Minibinder design against an Aeromicrobium TY-Chap domain-containing protein

The starting design is an 83-residue minibinder with three helices and two strands, modelled against the edge of a sheet and the surrounding loops of a TY-Chap domain-containing protein from Aeromicrobium sp. Every structure and binding outcome described here comes from computational prediction, and none has been measured.

Target sequence, possibly one domain of the protein: MPDDPFQDHLRAALASLVPGSFLLLEETLPERRGLGRLLGRGTPGRFVQARRDEDGADLLLEAIGPAGLGGGHPMDDTTLARLRSLGWLAPGDAGWAQVGGPLLRVFLPWSDLDRAAAMLVDTLRTLDVDPDTVRTTLG

Starting design: SEEEEARELERRIRRLLRRLRGRDEAARFYRAALRARLRSLRAGRRNVESVSFRFGGRTSIISARILLRMAAYDARQRAARRR

Predicted structure:
């Protein structure tokens, strides 16, 4: 029984990725926030993304990281602990190798699309993002 | 006009680059992404959804909109720590 049409949609989108392509899910925020508003006066929008690597074997999942580690989300310790329990690594964690910037990261086998889709959805929920505000980009 | 908006965005990116001077990974990431965005603006690509760039031997991708917000947020946090 499908229990989340949004998750089903994301699984289908992930399955459509060719090597090197990506899926980006981002919270939409008002673009014209006040007074000639320079982009970035508030906190950044929350996001998750998945990229199929150039060899096609792996998905790299990434999410907005905690502000204290150079990311953009004012994330409390409880939220970060929950994201780690989903499988995310933060900058500095054992196994977070690689230069990828101030993002949460994890590699999954591309064959593990159900887990990838669930992880993206569960992360947006943990970050308290309303699915109705999510913009999807395939590239 | 679109041309005036692109020039204002270019000036904003250059200001962010001056503020993000650290040697830490976050500063290096934002500068690499901002330089890639600047190159796209100078090539006439004003309405891109994402910025793709090389960082640490890997292709990285970030939303063009999120990039500016994250970089600006990080620059403000750095300034606040110096006070």
């Amino acid at each position: 029984m499908p229990d989340d049409p949004f998750q089903d949609h994301l699984r289908a989108a992930l399955a459509s990725l060719v090597p090197g392509s990506f899926l980006l899910l981002e919270e939409t925020l008002p673009e014209r926030r006040g007074l000639g508003r320079l982009l970035g006066r508030g906190t950044p929008g929350r996001f998750v993304q998945a990229r199929r690597d150039e060899d096609g074997a792996d998905l790299l999942l990434e999410a907005i990281g905690p502000a204290g580690l150079g990311g953009g989300h004012p994330m409390d310790d409880t939220t970060l602990a929950r994201l780690r329990s989903l499988g995310w690594l933060a900058p500095g964690d054992a196994g977070w190798a690689q230069v990828g910037g101030p993002l949460l990261r994890v590699f999954l086998p591309w064959s593990d699309l159900d887990r990838a889709a669930a992880m993206l959805v569960d992360t947006l929920r943990t970050l308290d993002v309303d699915p109705d505000t999510v913009r999807t980009t395939l590239g | 006009s679109e041309e005036e908006e692109a020039r204002e965005l270019e000036r904003r990116i250059r200001r962010l680059l001056r503020r993000l001077r650290g040697r830490d990974e976050a500063a290096r990431f934002y500068r690499a992404a901002l330089r890639a965005r600047l190159r796209s603006l100078r090539a006439g690509r004003r309405n891109v959804e994402s910025v793709s760039f090389r960082f640490g031997g890997r292709t990285s991708i970030i939303s063009a909109r999120i990039l500016l917000r994250m970089a600006a947020y990080d620059a403000r946090q750095r300034a606040a720590r110096r006070r």

The binder's second strand lies along the target's sheet, where binder Ile61 makes a backbone hydrogen bond to target Gln49. Helix 2 presents Glu25, Ala26, Phe29 and Tyr30 to the target loops around Gly70 and Pro102. Helix 3 runs over target Glu26 and Phe47 and along the glycine-rich stretch from Leu39 to Pro44. All mutations are in the binder, and each design is made from and compared with the incumbent, the best design so far.

1. Phe29→Thr, Gly56→Met, Ser63→Asn and Arg69→Phe together decrease predicted affinity sharply. Previously, binder Phe29 covered target Gly100 to Pro102, Gly56 grazed target Val99, Ser63 hydrogen-bonded to target Glu26, and Arg69 lay against target Leu29, Gly40 and Pro44. The mutant cannot be placed reliably, so its contacts are unknown. Losing the ring at 29 or the flexible side chain at 69 could be costly, but no single mutation can be blamed. The starting design remains the incumbent.

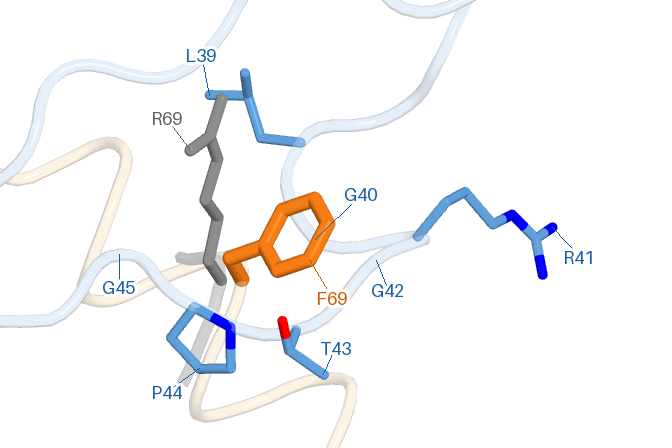
Arg69→Phe, overlaid on the earlier design's pose beside target Leu39 through Gly45, with the old side chain gray, the new one orange and target residues blue. These views use one predicted model apiece and draw its polar contacts as dashes; the text follows the consensus of the predictions, so the two can differ.

2. With Glu49→Asp and Ser60→Asn, computed binding goes up. Binder Ser60 had no consistent partner, whereas Asn60 hydrogen-bonds to target Arg105, and the close approach of binder Arg58 to that same positive residue disappears. Position 49 only brushes target Thr137 before and after, and binder Glu25 loses its bond to the target Gly100 backbone. An amide reaching the arginine is the likeliest source of the gain, though it is not tested alone. Both mutations are carried forward.

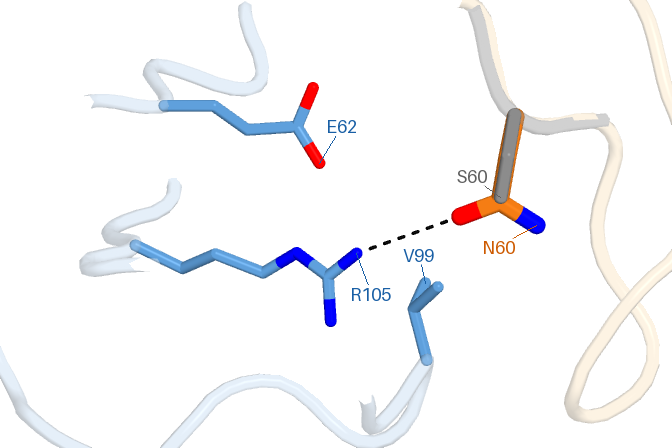
Ser60→Asn with target Glu62, Val99 and Arg105.

3. The combination of Phe55→Ile, Arg65→Met, Tyr73→Asn and Arg76→Ser is predicted to diminish binding. Binder Ile55 loses the contact that the ring made with target Gly100. Met65 reaches target Arg37 and removes a like-charge pairing with target Arg135, but gives up the salt bridge to target Glu26. Asn73 retains only faint contact where tyrosine covered target Thr43, Pro44, Ala67 and Gly72, and Ser76 no longer bonds to the target Gly42 backbone. The accumulated losses probably explain the decline, and the incumbent stays.

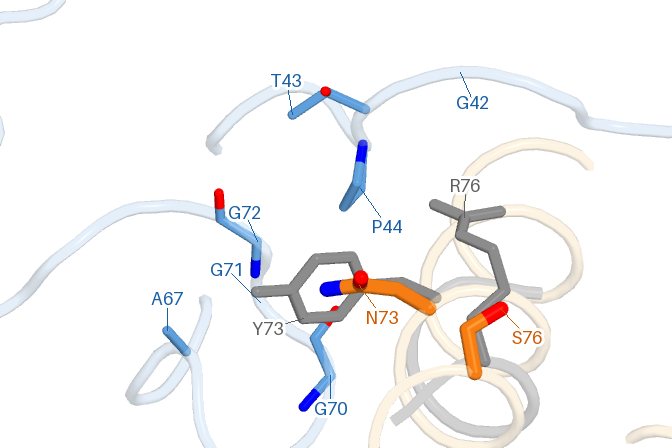
Tyr73→Asn and Arg76→Ser with target Gly42 to Pro44, Ala67 and Gly70 to Gly72.

4. A design bearing Phe55→Leu and Met70→Phe is expected to be a much weaker binder. In the incumbent, binder Phe55 rests on target Gly100 and Met70 on target Pro44; the mutant has no dependable binding arrangement. A rigid ring may fit poorly where methionine can bend, although the change at 55 could also contribute. Neither mutation is kept.

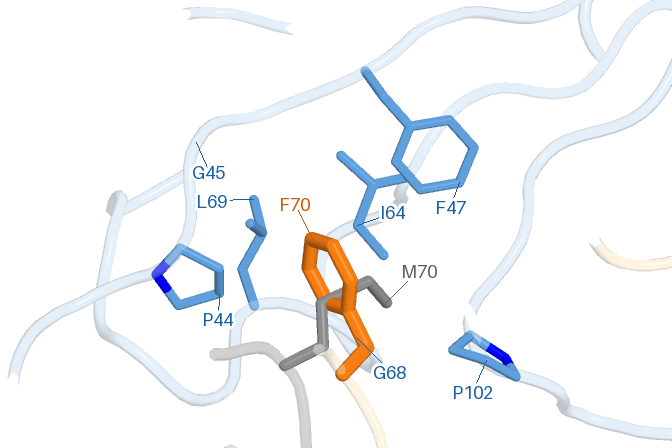
Met70→Phe with target Pro44, Gly45, Phe47, Ile64, Gly68, Leu69 and Pro102.

5. Arg12→Glu with Phe55→Met leaves predicted affinity about the same. Binder Glu12 lacks the arginine's hydrogen bond to the target Leu39 backbone but lies against both Leu35 and Leu39 of the target. Met55 preserves the contact with target Gly100. Neither the positive charge at 12 nor the ring at 55 appears essential, and the incumbent is retained.

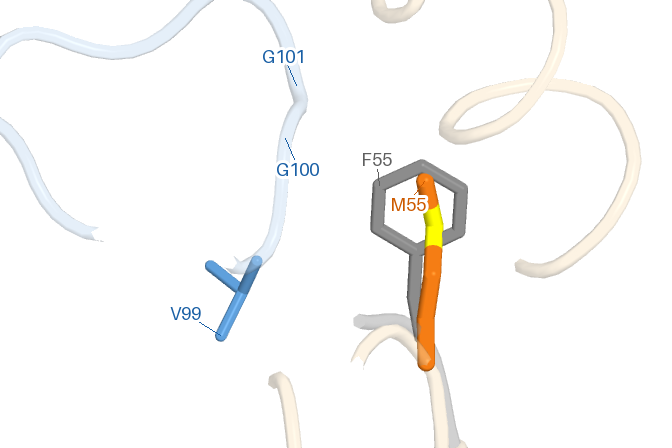
Phe55→Met with target Val99, Gly100 and Gly101.

6. Computed binding goes down steeply with Ala26→Ile, Phe29→Met, Phe55→Tyr and Arg76→Leu. Binder Ala26 had fitted against target Gly70 and Pro102, Phe29 against target Gly101 and Pro102, and Phe55 against target Gly100, while Arg76 bonded to the target Gly42 backbone. No trustworthy complex emerges for the mutant. Crowding at 26 and loss of the flat ring at 29 are plausible but unseparated causes. The mutations are discarded.

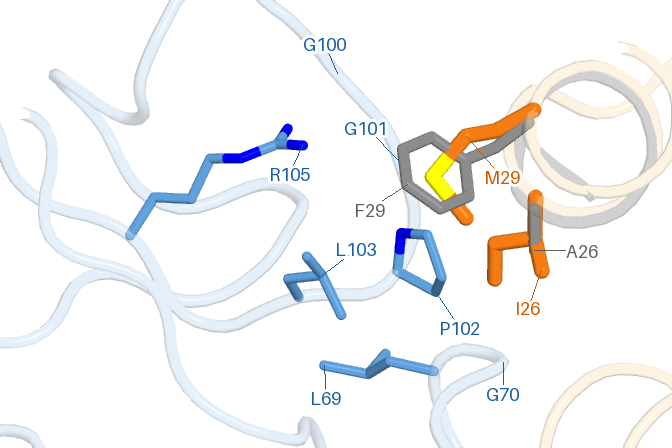
Phe29→Met and Ala26→Ile, overlaid on the earlier design's pose, with target Leu69, Gly70, Gly100 to Leu103 and Arg105.

7. Glu25→Asn and Phe29→Tyr are predicted to boost binding. The shorter binder Asn25 keeps the hydrogen bond to the target Gly101 backbone while giving up contact with target Trp96 and Gly100. Tyr29 still covers target Gly101 and Pro102 and now reaches Leu103. Elsewhere, binder Asp49 and Ser50 settle against target Thr137 and Phe22, although binder Arg58 again approaches target Arg105. A neutral amide and a flat ring seem to suit this glycine-rich loop, whose backbone is exposed. This design becomes the incumbent.

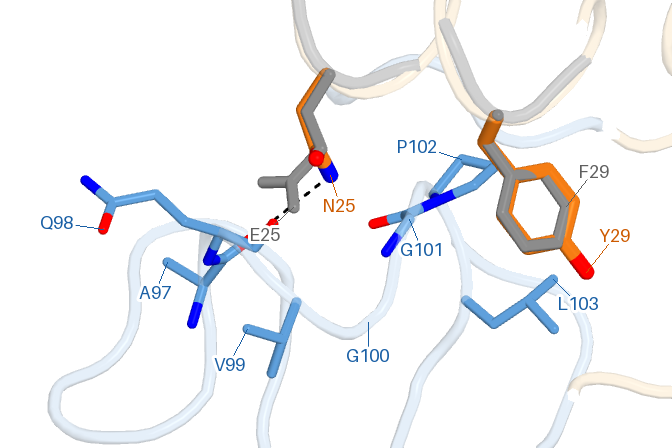
Glu25→Asn and Phe29→Tyr with target Ala97 through Leu103.

8. Predicted affinity is far lower with Tyr30→Ile, Ile61→Val, Ile66→Leu and Met70→Phe. Binder Ile30 cannot reproduce the tyrosine's hydrogen bond to the target Gly70 backbone and also leaves target Pro102. Val61 keeps the strand pairing but loses target Arg51, while Leu66 retains its predecessor's partners. Phe70 adds contact with target Ile64 and Leu69, yet this is another large decline in a design carrying it. Extra hydrophobic contact apparently fails to offset the other changes, and the incumbent stands.

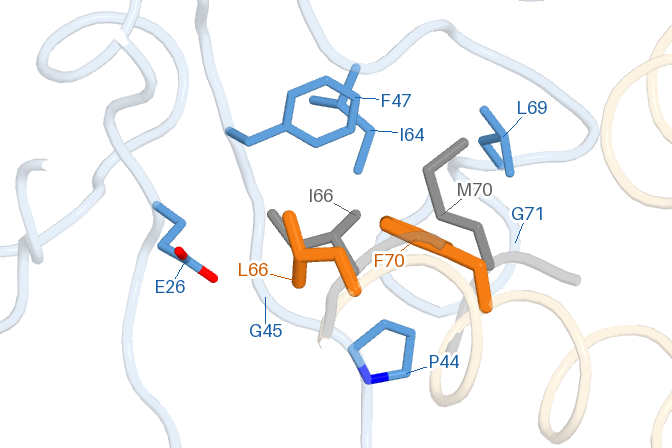
Met70→Phe and Ile66→Leu with target Glu26, Pro44, Gly45, Phe47, Ile64, Leu69 and Gly71.

9. Arg12→Asn with Tyr29→Phe makes no appreciable difference to computed binding. Binder position 12 only skims target Leu39 with either residue. Phe29 loses target Leu103 but still covers Gly101 and Pro102. The ring thus seems to matter more than its hydroxyl, which suggests that Asn25 contributed to the gain in design 7. The incumbent keeps Arg12 and Tyr29.

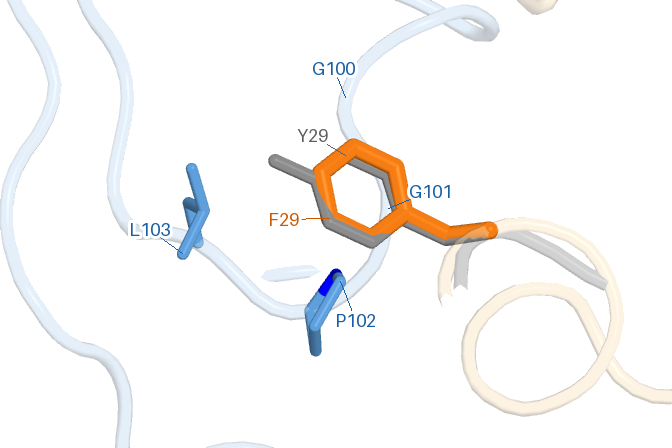
Tyr29→Phe with target Gly100 through Leu103.

10. After Ile66→Val and Ala72→Met, predicted affinity is essentially unchanged. Binder Val66 holds on to target Phe47 but no longer reaches target Glu26, and Met72, like alanine, makes only glancing contact with target Leu39 and Gly40. Hydrophobic contact with a charged glutamate may have been worth little. Neither mutation is adopted.

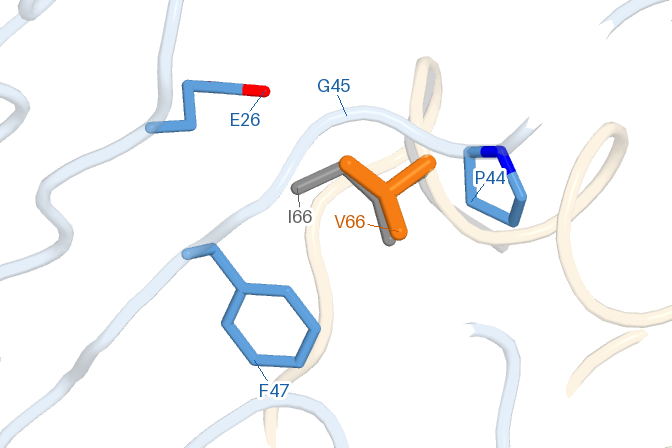
Ile66→Val with target Glu26, Pro44, Gly45 and Phe47.

11. Predicted affinity decreases with Arg12→Tyr and Asn25→Ile. Binder Tyr12 makes firmer contact with target Leu39 than arginine did and bonds to its backbone. Ile25 touches target Gln98 and Gly101 but loses the hydrogen bond to the Gly101 backbone, and binder Asp49 and Ser50 slip off their partners. Since position 12 gains contact, the lost polar group at 25 is the more likely cause. The incumbent is unchanged.

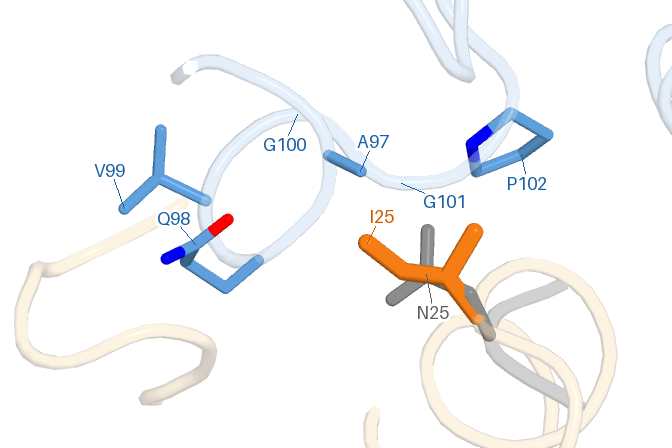
Asn25→Ile with target Ala97 through Pro102.

12. Tyr29→Asp and Arg69→Val are predicted to diminish binding severely. Binder Tyr29 had covered target Gly101 to Leu103, and Arg69 had stretched along target Leu29 and Pro44. The prediction gives no credible placement for the mutant. A small charged residue is probably a poor substitute for the ring, and valine lacks arginine's reach, but their effects cannot be separated. Both are dropped.

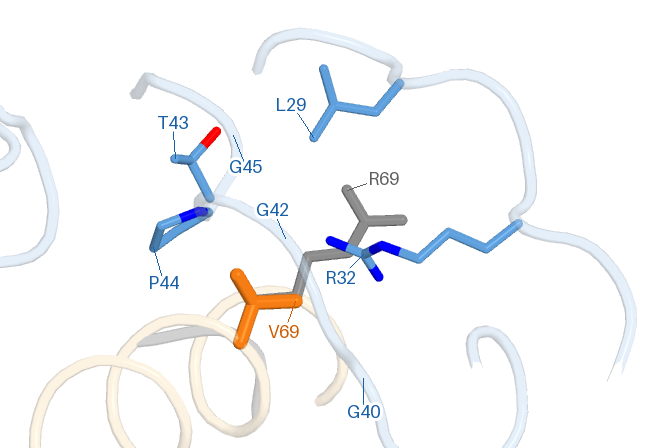
Arg69→Val, overlaid on the earlier design's pose, with target Leu29, Arg32, Gly40 and Gly42 to Gly45.

13. With Asp74→Thr and Arg76→Asp, computed binding holds roughly steady. Binder position 74 stays at the fringe of the target Gly70 loop. Asp76 loses the hydrogen bond to the target Gly42 backbone and only grazes target Leu39 to Arg41. That bond appears dispensable here, so its loss alone is unlikely to explain designs 3 and 6. The incumbent remains.

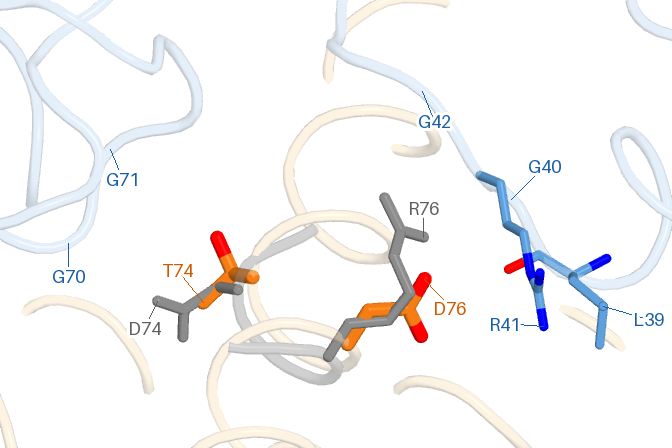
Arg76→Asp and Asp74→Thr with target Leu39 to Gly42, Gly70 and Gly71.

14. Tyr30→Val and Arg58→Val yield a design expected to be a weaker binder. Binder Val30 loses the bond to the target Gly70 backbone and keeps only a trace of contact with target Pro102. Val58 removes the like charge beside target Arg105, but also most of the packing against target Phe107. Binder Arg69 gains contacts with target Gly40 and Thr43, without rescuing the result. Together with design 8, this points to a role for Tyr30, and the incumbent keeps it.

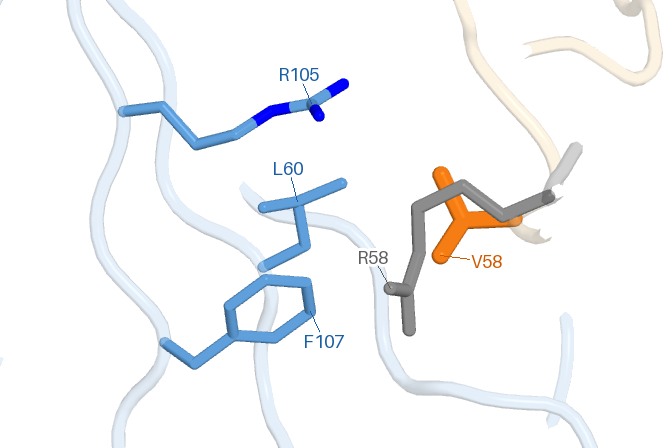
Arg58→Val with target Leu60, Arg105 and Phe107.

15. Predicted affinity increases with Arg12→Phe, Ile66→Gln, Asp74→Val and Ala75→Ile. Where arginine scarcely reached target Leu39, binder Phe12 nestles against target Leu35, Gly36, Leu38 and Leu39. Ile75 also meets Leu39, which alanine did not, and binder Leu9 and Arg15 join in around this short target helix. Gln66 keeps the contact with target Phe47 and adds hydrogen bonds to target Glu26 and the Gly45 backbone, which isoleucine cannot form. Val74 remains peripheral. Burying the leucines and satisfying the polar groups may both help, and all four mutations pass into the new incumbent.

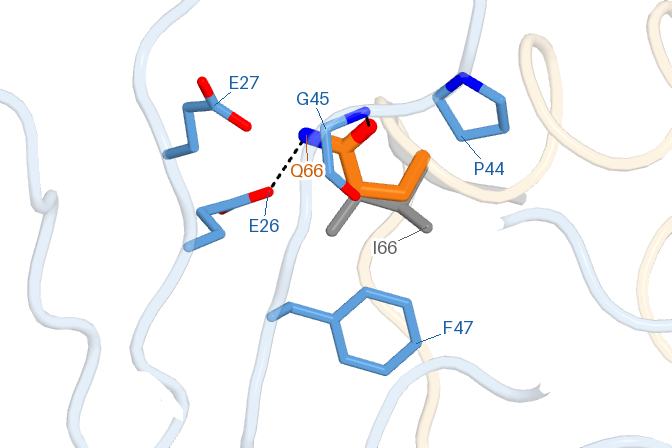
Ile66→Gln with target Glu26, Glu27, Pro44, Gly45 and Phe47.

16. Ala26→Leu and Asp49→Asn make computed binding go down. Binder Leu26 adds target Pro102 to its contact with Gly70, and Asn49 gains a hydrogen bond to target Thr137. However, binder Phe12 loses target Leu35, Gly36 and Leu38. The local contacts do not explain the decline; the larger residue at 26 may shift the binder at the expense of the leucine patch. Neither mutation is kept.

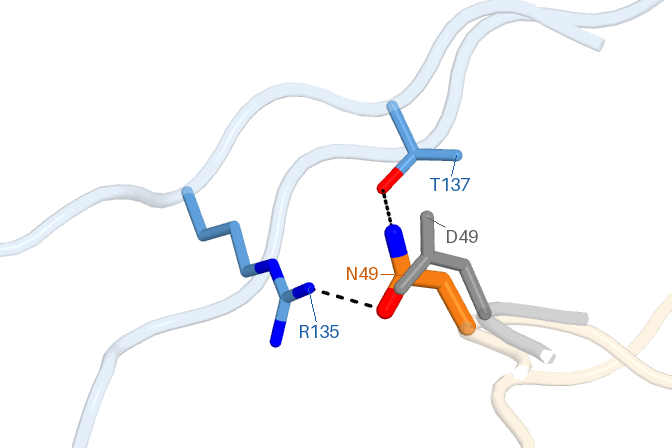
Asp49→Asn with target Arg135 and Thr137.

The best design overall is design 15, which carries Arg12→Phe, Glu25→Asn, Phe29→Tyr, Glu49→Asp, Ser60→Asn, Ile66→Gln, Asp74→Val and Ala75→Ile. Its predicted affinity is far higher than that of the starting design, and its interface is modelled with confidence.

Final design: SEEEEARELERFIRRLLRRLRGRDNAARYYRAALRARLRSLRAGRRNVDSVSFRFGGRTNIISARQLLRMAAYVIRQRAARRR

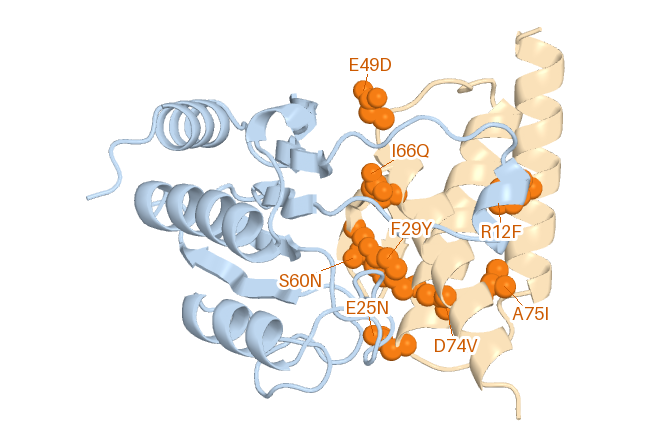
The final complex, with the target pale blue, the binder pale orange and side chains that differ from the start as orange spheres.

The predictions favor a binder that pairs a strand with the target's sheet and covers the surfaces on either side. Along that strand, binder Ile61 pairs with the target Gln49 backbone, Asn60 bonds to target Arg105, and Ser63 bonds to target Glu26. An amide at binder position 66 can engage Glu26 and the Gly45 backbone while resting on target Phe47. The target's Leu35, Leu38 and Leu39 suit hydrophobic partners such as Phe12 and Ile75. Its glycine-rich loops suit flat rings and hydrogen-bonding groups: Phe or Tyr at binder position 29, Tyr at 30 and 73, and probably Asn at 25, although that residue is not a steady contact in the final model. Long, flexible side chains at 69 and 70 fit around target Pro44.

The predictions argue against enlarging binder Ala26, removing the rings at 29, 30 or 73, placing Ile at 25 or Phe at 70, and replacing Arg69 with Phe or Val. Each of these was tried only alongside other mutations, so the individual warnings are inferences. Binder positions 72, 74 and 76 look more tolerant, and 55 accepts Met. Binder Arg58, Arg65 and Arg69 still sit near target arginines, but no design replacing one of them improved predicted binding, so any substitute probably needs to preserve the packing that their long side chains can provide.